# Design review: a nanobody against a YbaK domain protein

The target is the YbaK/aminoacyl-tRNA synthetase-associated domain-containing protein of a Micrarchaeota archaeon, or possibly one domain of it: MNEFEKKLADFISDNGINAEHLIFETSCHTVEEACASCGATPEDFVKNVSVVNKKTGEFMVAIVPGEKKLDWKKLYVLVGSRDLRMATSEEVLEKTGFPAGGTPSFGYAARFFIDNGVFEKKLVYSGGGSTFALTRVSTDEILRANQGTKADLAKD

The starting binder is a 123-residue nanobody (VHH): QVQLQESGGGLVQAGGSLRLSCAASERTLSAYKMGWFRQAPGREREFLAQIYWLSGKTYYAESVKDRTTISRDNAKNTVYLEMNNLNADDTGIYFCAAGLRYSRDPGVGFDYWGQGTQVTVSS

Co-folded model of the target and the binder:
């Protein structure tokens, strides 16, 4: 277990989070790779899209179903700003403490938004702290752990 | 990054109690652990108590556990320290701290600090 996986495991344990932490021998960097590693489909996943406000520096994460895309216009309206952009891989590591492609849905400081469509599934896969790890966790537990805001964020 | 502001310090009589507050400037604190430390003149900074924000789980330094309570208020993003039966050895600067690095050892992994609030216990 590398340093990132251990950090997430400690967060899960110390906070009593009901999540299964899965470590693979094969890459889970993309949703496609993660599906191959765990035998699931994109509909079984959530994506954690890291966003930075260019003016304020505020770090945000929009969580959308794995088969969907973030709707940037919906996010602009929700946040009340057009100064939002996707975070770089370097910013993701700096702000979350986890590498891009392995970012979990909890365990770091961010303003979380969760697309309403995520809750159409009871149980999902999310990032597991590294590009070789996943978490298997209920959508209600994600909301409890990250204290995020439910909103309409995905493209139709 | 989180900013912390302590309040509630001042002069307290021996045998009395203190209640300190620490306001945090972060929208959500769910990933944080919060703590209280103190520093008496000429001594190293001493861990007193910590709380995991999400779970509410607490840990206390052995020396103060029988008279100390740490708590938090989610709505106000505020952490509190209550300490009873104060004596002269409790005089010092009390610091609020926050961290995102989890460890098995209480008092470790605090990267963000308030400026501190002075508590003076009169005999």
């Amino acid at each position: 277990m590398n340093e990132f996986e251990k950090k997430l495991a400690d967060f899960i344990s110390d906070n009593g989070i009901n999540a299964e932490h899965l470590i693979f021998e094969t890459s889970c960097h993309t949703v496609e790779e993660a599906c191959a590693s765990c035998g699931a489909t994109p509909e079984d996943f959530v994506k954690n899209v890291s966003v930075v406000n260019k003016k304020t520096g505020e770090f945000m994460v929009a969580i959308v179903p794995g088969e969907k895309k973030l709707d940037w216009k919906k996010l602009y309206v929700l946040v009340g700003s057009r100064d939002l952009r996707m975070a770089t891989s370097e910013e993701v590591l700096e702000k979350t403490g986890f590498p891009a492609g392995g970012t979990p849905s909890f365990g770091y400081a961010a303003r979380f938004f969760i697309d309403n469509g995520v809750f159409e599934k009871k149980l999902v896969y999310s990032g597991g702290g590294s590009t070789f790890a996943l978490t298997r966790v209920s959508t209600d537990e994600i909301l409890r752990a990250n204290q995020g805001t439910k909103a309409d964020l995905a493209k139709d | 990054q989180v900013q912390l502001q302590e309040s509630g310090g001042g002069l307290v009589q021996a045998g009395g109690s203190l209640r300190l507050s620490c306001a945090a400037s972060e929208r959500t604190l769910s990933a944080y652990k919060m703590g209280w430390f103190r520093q008496a003149p000429g001594r190293e900074r001493e861990f007193l108590a910590q709380i995991y924000w999400l779970s509410g789980k607490t840990y206390y330094a052995e020396s103060v556990k029988d008279r100390t309570t740490i708590s938090r208020d989610n709505a106000k993003n505020t952490v509190y320290l209550e300490m009873n039966n104060l004596n002269a050895d409790d005089t010092g600067i009390y610091f609020c701290a926050a961290g995102l690095r989890y460890s098995r050892d209480p008092g470790v992994g605090f990267d963000y600090w308030g400026q501190g609030t002075q508590v003076t216990v009169s005999s």

The site includes one face of the target's N-terminal helix, with basic K6 and K7, acidic D10 and D14, aromatic F11 and polar N15, followed by I17 in a loop. Around it lie the target's G107 to A110 loop, R111 on a strand, E94 on another helix, and the stretch from R144 to Q147.

All structures and binding effects described here come from computation, and none has been measured. Each round applies one or more changes to the parent, meaning the best design so far. Residues are numbered sequentially along each chain, without an antibody numbering scheme.

## CDR2 and its neighbouring loops

Round 1 tries L54Y in CDR2. The starting design has no reliable placement on the target, so L54 has no contacts to report. The variant ranks worse and is dropped. It cannot be placed reliably either, which leaves the result without a structural explanation.

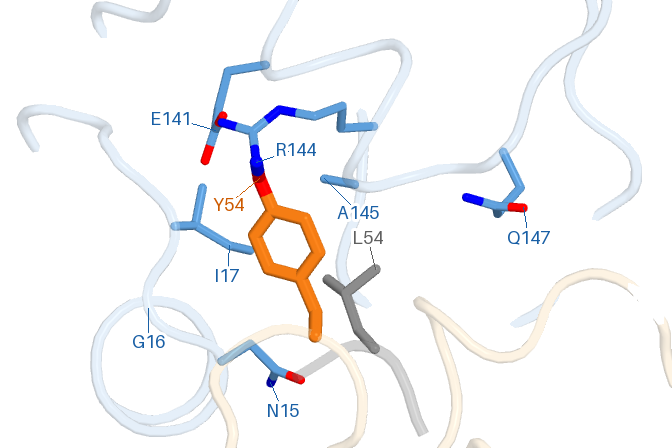
L54Y is shown with the old side chain in gray, the new one in orange, and target residues including N15, I17 and A145 in blue. In every panel, a dashed line is a polar contact in that particular model; the text goes by what most predictions agree on, which may be fewer bonds.

Round 2 combines Y52R+R104S+D111A, adding a charge to CDR2 and removing opposite charges from CDR3. None of the old residues has an established partner. The combination is expected to hurt, and the parent stays. The binding mode remains uncertain, and the effects of the three changes cannot be separated.

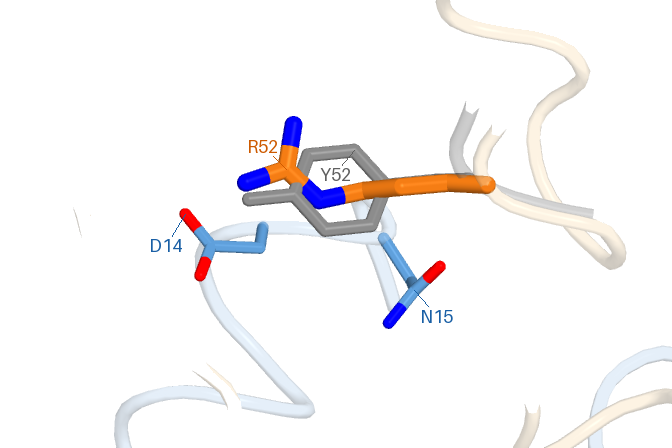
Y52R is shown beside target D14 and N15.

Round 3 makes A31P in CDR1, where the alanine's contacts are likewise unknown. By the model, this variant is less likely to bind, and it is set aside. Proline restricts the backbone, but with no dependable complex there is no telling whether that matters here.

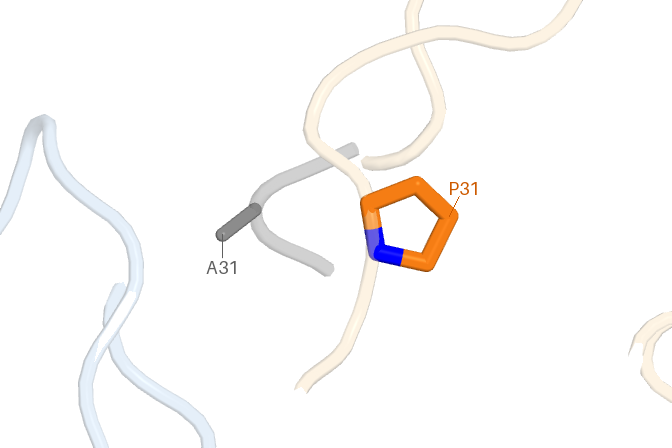
A31P is shown with the old binder laid onto the new pose and no target residue near enough to draw.

Round 4 tests L54F, replacing the same unplaced leucine with a ring that lacks tyrosine's hydroxyl. It ranks worse, so the starting design remains the parent. No convincing pose emerges. Both aromatic replacements fall short, which suggests that the hydroxyl alone is not the problem in round 1.

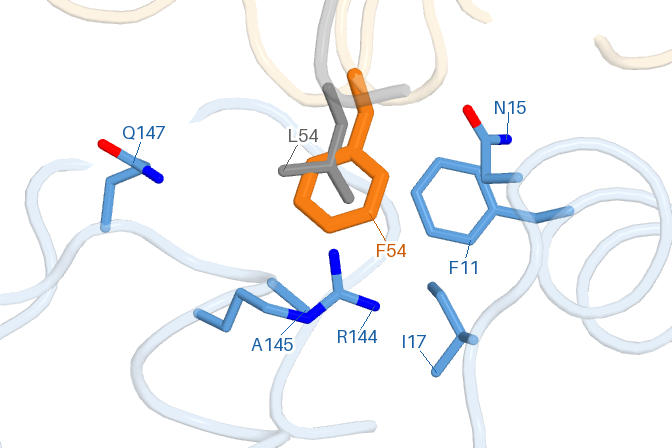
L54F is shown among target residues including F11, N15, I17 and A145.

Round 5 brings Y32F+Y52L+S55T to CDR1 and CDR2, again at positions without known partners. The modelled interaction gets stronger, and this design becomes the parent. The nanobody now has a defined position: its F32 rests against target F11, G107 and Y108, its L52 grazes D14 and N15, and its T55 meets N15. Losing a hydroxyl at 32 and a ring at 52 may let the loops settle, but no single change can be credited.

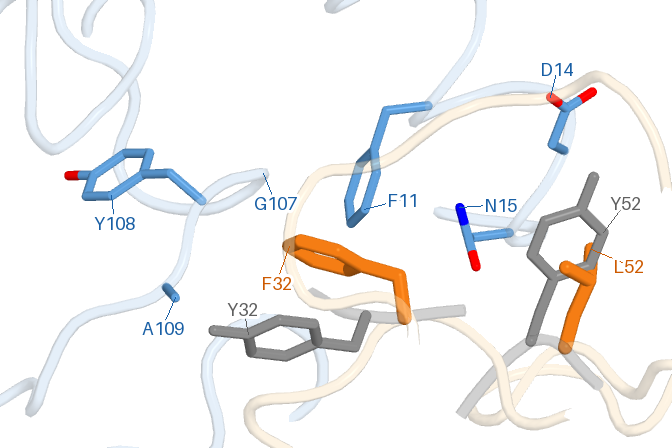
Y32F and Y52L are shown with target F11, D14, N15 and G107 to A109.

Round 6 applies T55S, restoring the original serine where threonine lies against target N15. The change is predicted to be advantageous and is carried forward. Serine also contacts N15, so threonine's extra methyl group may simply be unwelcome in a tight spot. The parent now differs from the start only by Y32F+Y52L, so that pair is enough for the gain so far.

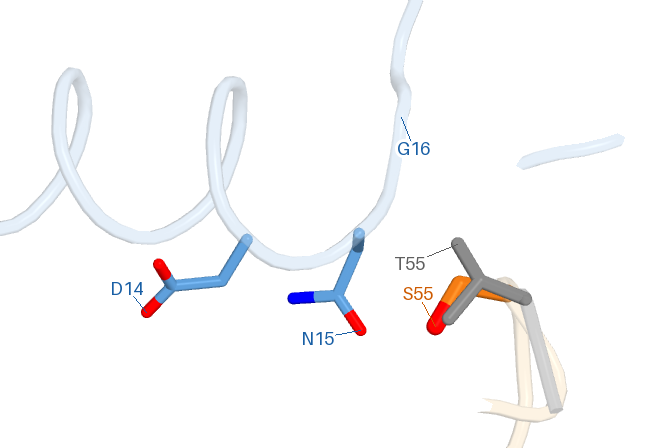
T55S is shown next to target D14, N15 and G16.

## The surface around target N15

Round 7 tries F32Q+L54Y+S55P. In the parent, F32 contacts target F11 and G107 to A109, L54 contacts N15 and A145, and S55 sits against N15. The variant ranks far worse and is discarded. It no longer docks convincingly. A lost ring, added bulk and a constrained backbone are all plausible causes.

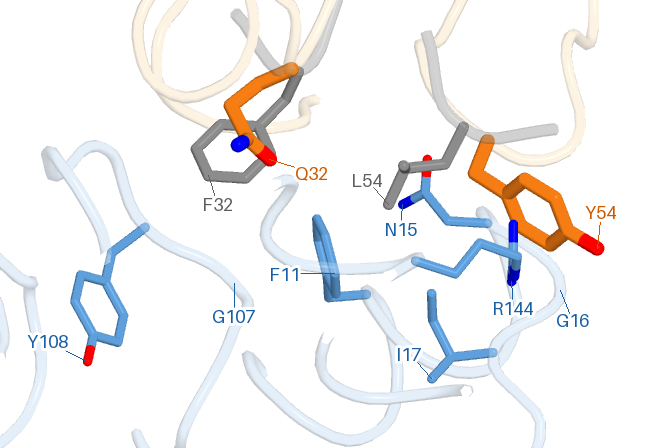
L54Y and F32Q are overlaid on the parent's pose near target F11, N15, I17, G107 and Y108.

Round 8 makes L29V+L54E+Y102L. Binder L29 has no consistent partner, L54 lies against target N15 and A145, and Y102 in CDR3 contacts F11 and hydrogen-bonds to D14. The set is predicted to be very damaging and is not kept. The pose becomes uncertain. Putting a charge in leucine's place or removing tyrosine's hydrogen bond could each be responsible, but neither is isolated here.

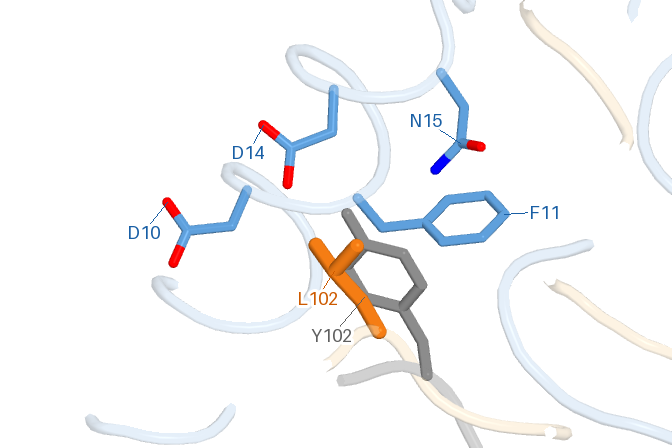
Y102L is overlaid on the parent's pose beside target D10, F11, D14 and N15.

Round 9 tests L54M, giving a longer, flexible side chain to the position that touches target N15 and A145. The modelled interaction gets weaker, and leucine stays. Methionine keeps both neighbours and also reaches target I17, so the contacts alone do not explain the decline. Together with the aromatic variants, this suggests that leucine's compact, branched shape matters beyond its hydrophobicity.

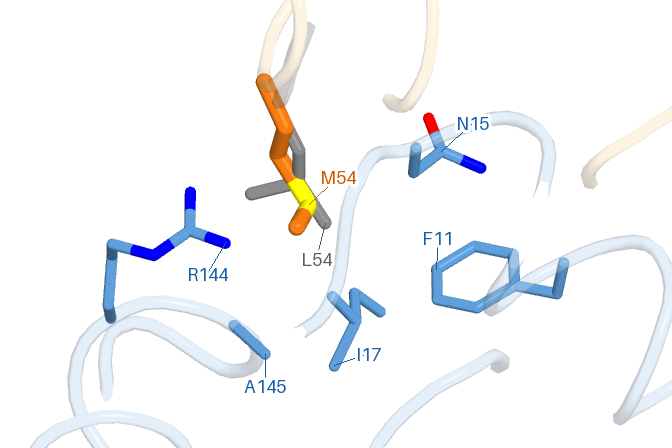
L54M is shown with target F11, N15, I17, R144 and A145.

Round 10 introduces S55M at the serine beside target N15. By the model, the variant is far less likely to bind, and it is dropped. No trustworthy pose remains. As serine also outranks threonine, the likely reason is limited room where CDR2 meets the end of the helix.

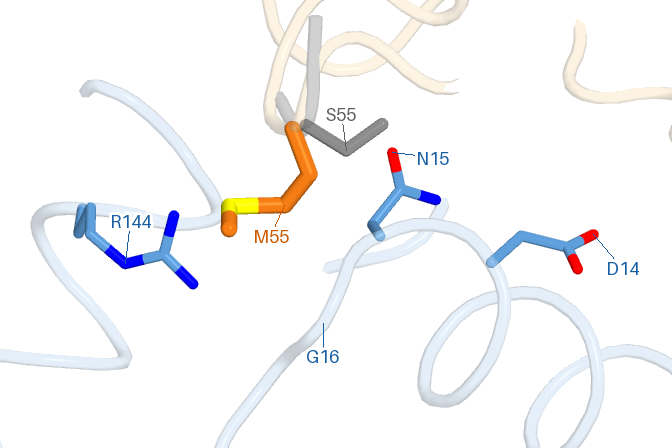
S55M is shown near target D14, N15, G16 and R144.

## CDR3, the acidic helix face and the target loop

Round 11 makes R104K. The binder's arginine forms salt bridges with target D10 and D14 while lying near the similarly charged K6. The change is expected to hurt greatly, so arginine is retained. The lysine variant has no reliable placement despite keeping the charge. Arginine's broad guanidinium group can probably engage acids a helical turn apart in a way that lysine's amine cannot.

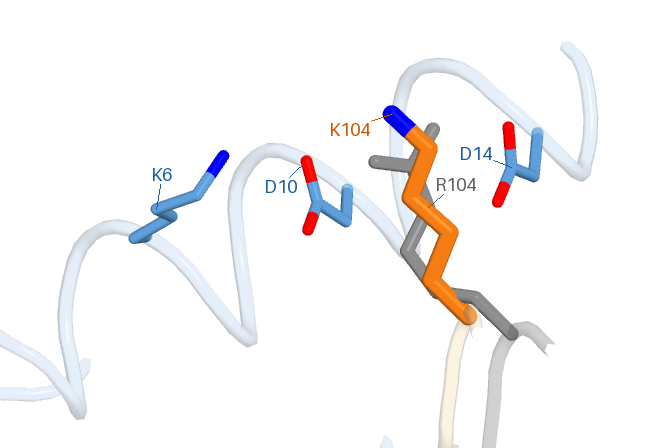
R104K is shown with target K6, D10 and D14.

Round 12 tries L100A, shortening a CDR3 residue that only brushes target A109. The design ranks far better and becomes the parent. Alanine makes light contact with target G107, Y108 and A109, and CDR1 changes partners. Binder S30 gains a hydrogen bond to the backbone of target A145, and binder R27 comes against target R111 despite their like charges, while binder F32 loses F11 and Y108. Since alanine itself touches so little, the benefit probably comes from removing bulk and letting the nanobody seat differently.

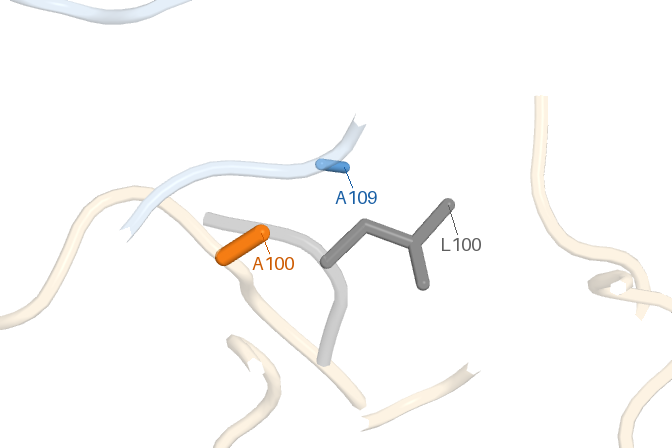
L100A is shown beside target A109.

Round 13 tests Y102F. The tyrosine lies against target D10, F11 and D14 and hydrogen-bonds to D14. The modelled interaction gets much weaker, and the parent stands. Phenylalanine keeps those neighbours but loses the bond, and the pose shifts. Binder F32 regains target F11 and Y108, and binder S55 bonds to the D14 backbone, while the contacts that R27 and S30 gained in round 12 disappear. The hydroxyl therefore seems to help orient the whole nanobody.

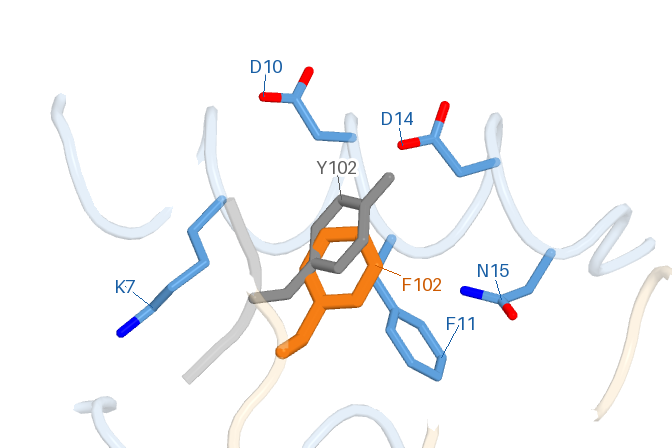
Y102F is shown with target K7, D10, F11, D14 and N15.

Round 14 combines T28I+A31V+Y102S. Binder T28 skims target A110 and Q147, A31 fits against G107 and Y108, and Y102 holds its place on the helix. The result ranks far worse and is rejected. No clear binding mode survives. Losing the tyrosine is a likely contributor given round 13, though the larger CDR1 side chains may add crowding.

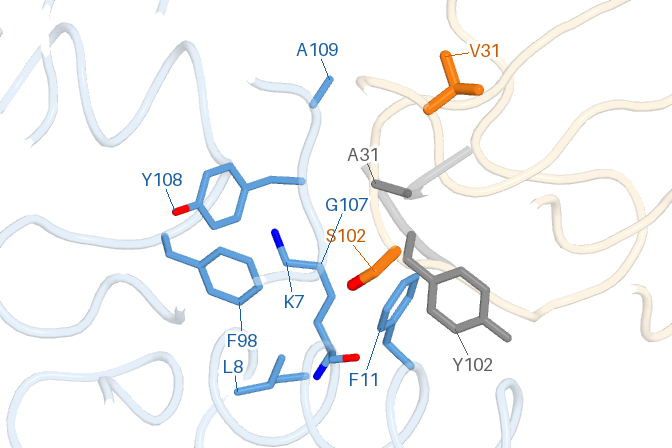
Y102S and A31V are overlaid on the parent's pose near target K7, F11, G107 and Y108.

Round 15 applies Y59G+A100D+R104P. Binder Y59 has no lasting target contact, A100 lightly meets G107 to A109, and R104 pairs with D10 and D14. These changes are predicted to be severely damaging, and none is kept. The complex is no longer well defined. Removing arginine's salt bridges is a plausible cause, but so are the new acid at 100 and the backbone effects of glycine and proline.

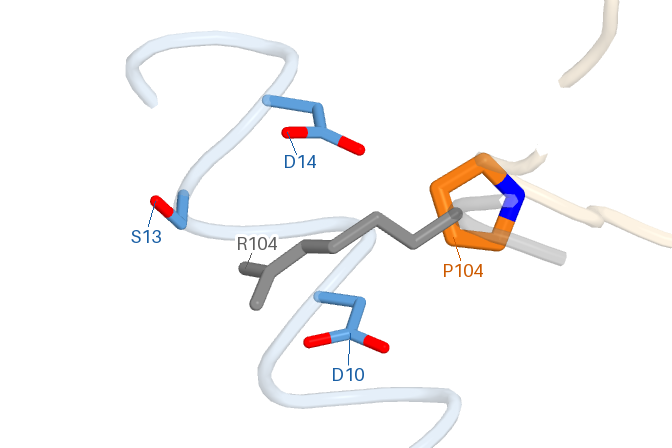
R104P is shown beside target D10, S13 and D14.

## Polar contacts around target D14 and N15

Round 16 makes K57P, at a CDR2 lysine that forms a salt bridge with target D14. The model makes this variant much less likely to bind, so lysine stays. Proline hardly reaches D14, and binder S55 loses its backbone hydrogen bond to target N15. The cost may reflect both the missing charge pair and a distorted loop.

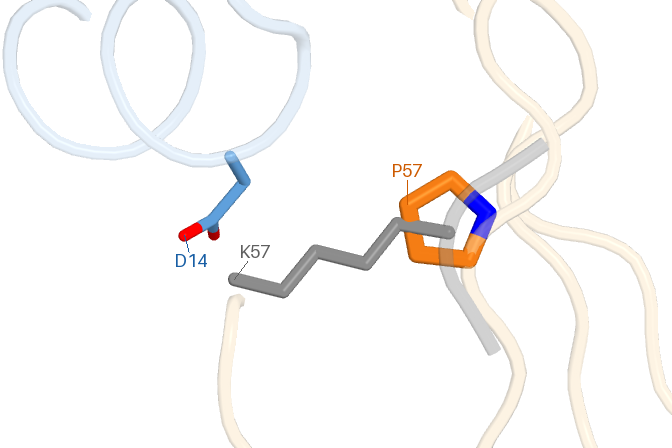
K57P is shown with target D14.

Round 17 tries L52R+A100L+R101Q. Binder L52 contacts target D14 and N15, A100 sits lightly on G107 to A109, and R101 hydrogen-bonds to the backbone of E94. The variant ranks far worse and is dropped. It does make new contacts: R52 forms a salt bridge with target D14, Q101 touches F11 and bonds to N15, S30 meets N146, and Y102 reaches K7. However, binder A31 leaves target G107, and S55 loses its hydrogen bonds to N15. Undoing the favorable L100A probably contributes, so the other two changes cannot be judged individually.

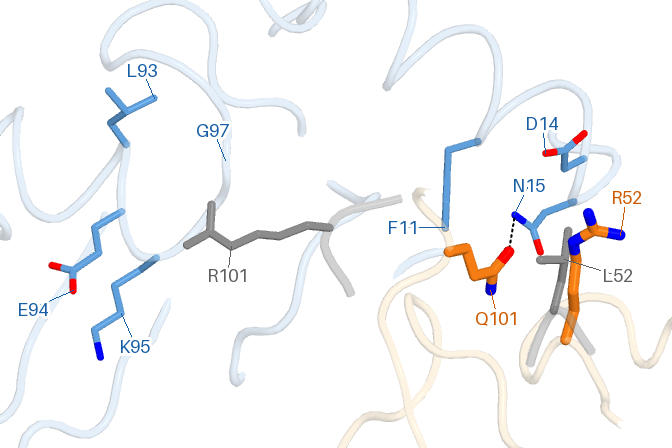
L52R and R101Q are shown with target residues including F11, D14, N15 and E94.

Round 18 tests S55Y. In this parent, the serine lies against target N15 and hydrogen-bonds to it through both backbone and side chain. The change is expected to hurt badly and is not adopted. The nanobody loses its defined pose. Tyrosine still offers a hydroxyl, but at the end of a large ring, which fits the inference that position 55 has little room.

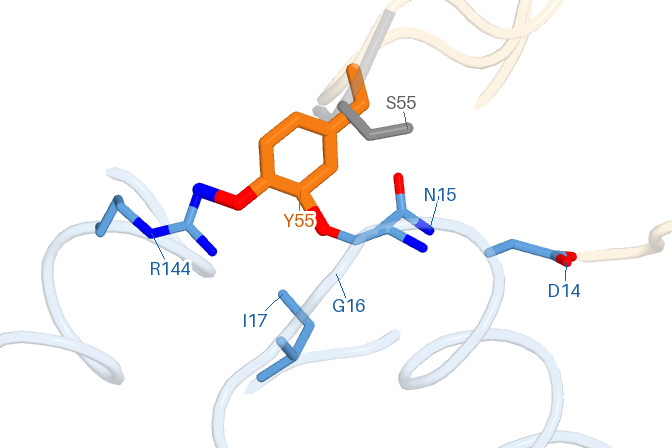
S55Y is shown near target D14, N15, G16, I17 and R144.

## The interface as a whole

The best design is the one from round 12, carrying Y32F+Y52L+L100A. It ranks far better than the start and has a confidently predicted interface.

Its sequence is: QVQLQESGGGLVQAGGSLRLSCAASERTLSAFKMGWFRQAPGREREFLAQILWLSGKTYYAESVKDRTTISRDNAKNTVYLEMNNLNADDTGIYFCAAGARYSRDPGVGFDYWGQGTQVTVSS

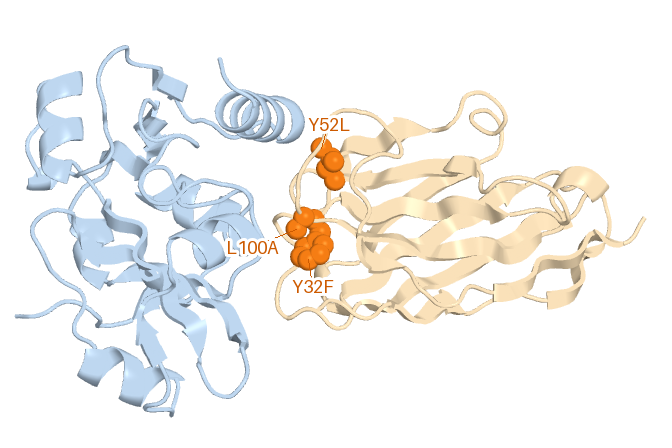
The whole complex is shown with the target in pale blue, the binder in pale orange, and side chains that differ from the start as orange spheres.

The predictions favor a binder that meets the target's D10 and D14 with specific polar partners. That means tyrosine at 102, with its ring against the helix and its hydroxyl bonded to D14, arginine at 104 spanning both acids, and lysine at 57 pairing with D14. Even the conservative Y102F and R104K carry large predicted costs.

Around target N15, the model prefers a small hydrogen-bonding serine at binder position 55 and a branched, aliphatic leucine at 54. Leucine at 52 and phenylalanine at 32 are supported as a pair, with their separate roles unresolved. Facing target G107 to A109, a small alanine at 100 is strongly favored over leucine. Binder S30, A31 and R101 add contacts around this core, though no single change tests them in a docked parent.

The predictions argue against larger residues at 55, aromatics or methionine at 54, renewed bulk at 100, and proline at 31 or 57. Added contacts are a poor guide on their own, since several variants gain some and still rank worse. The favored design keeps its hydrogen bonds and salt bridges to target D10, D14 and N15, and keeps binder positions 55 and 100 small.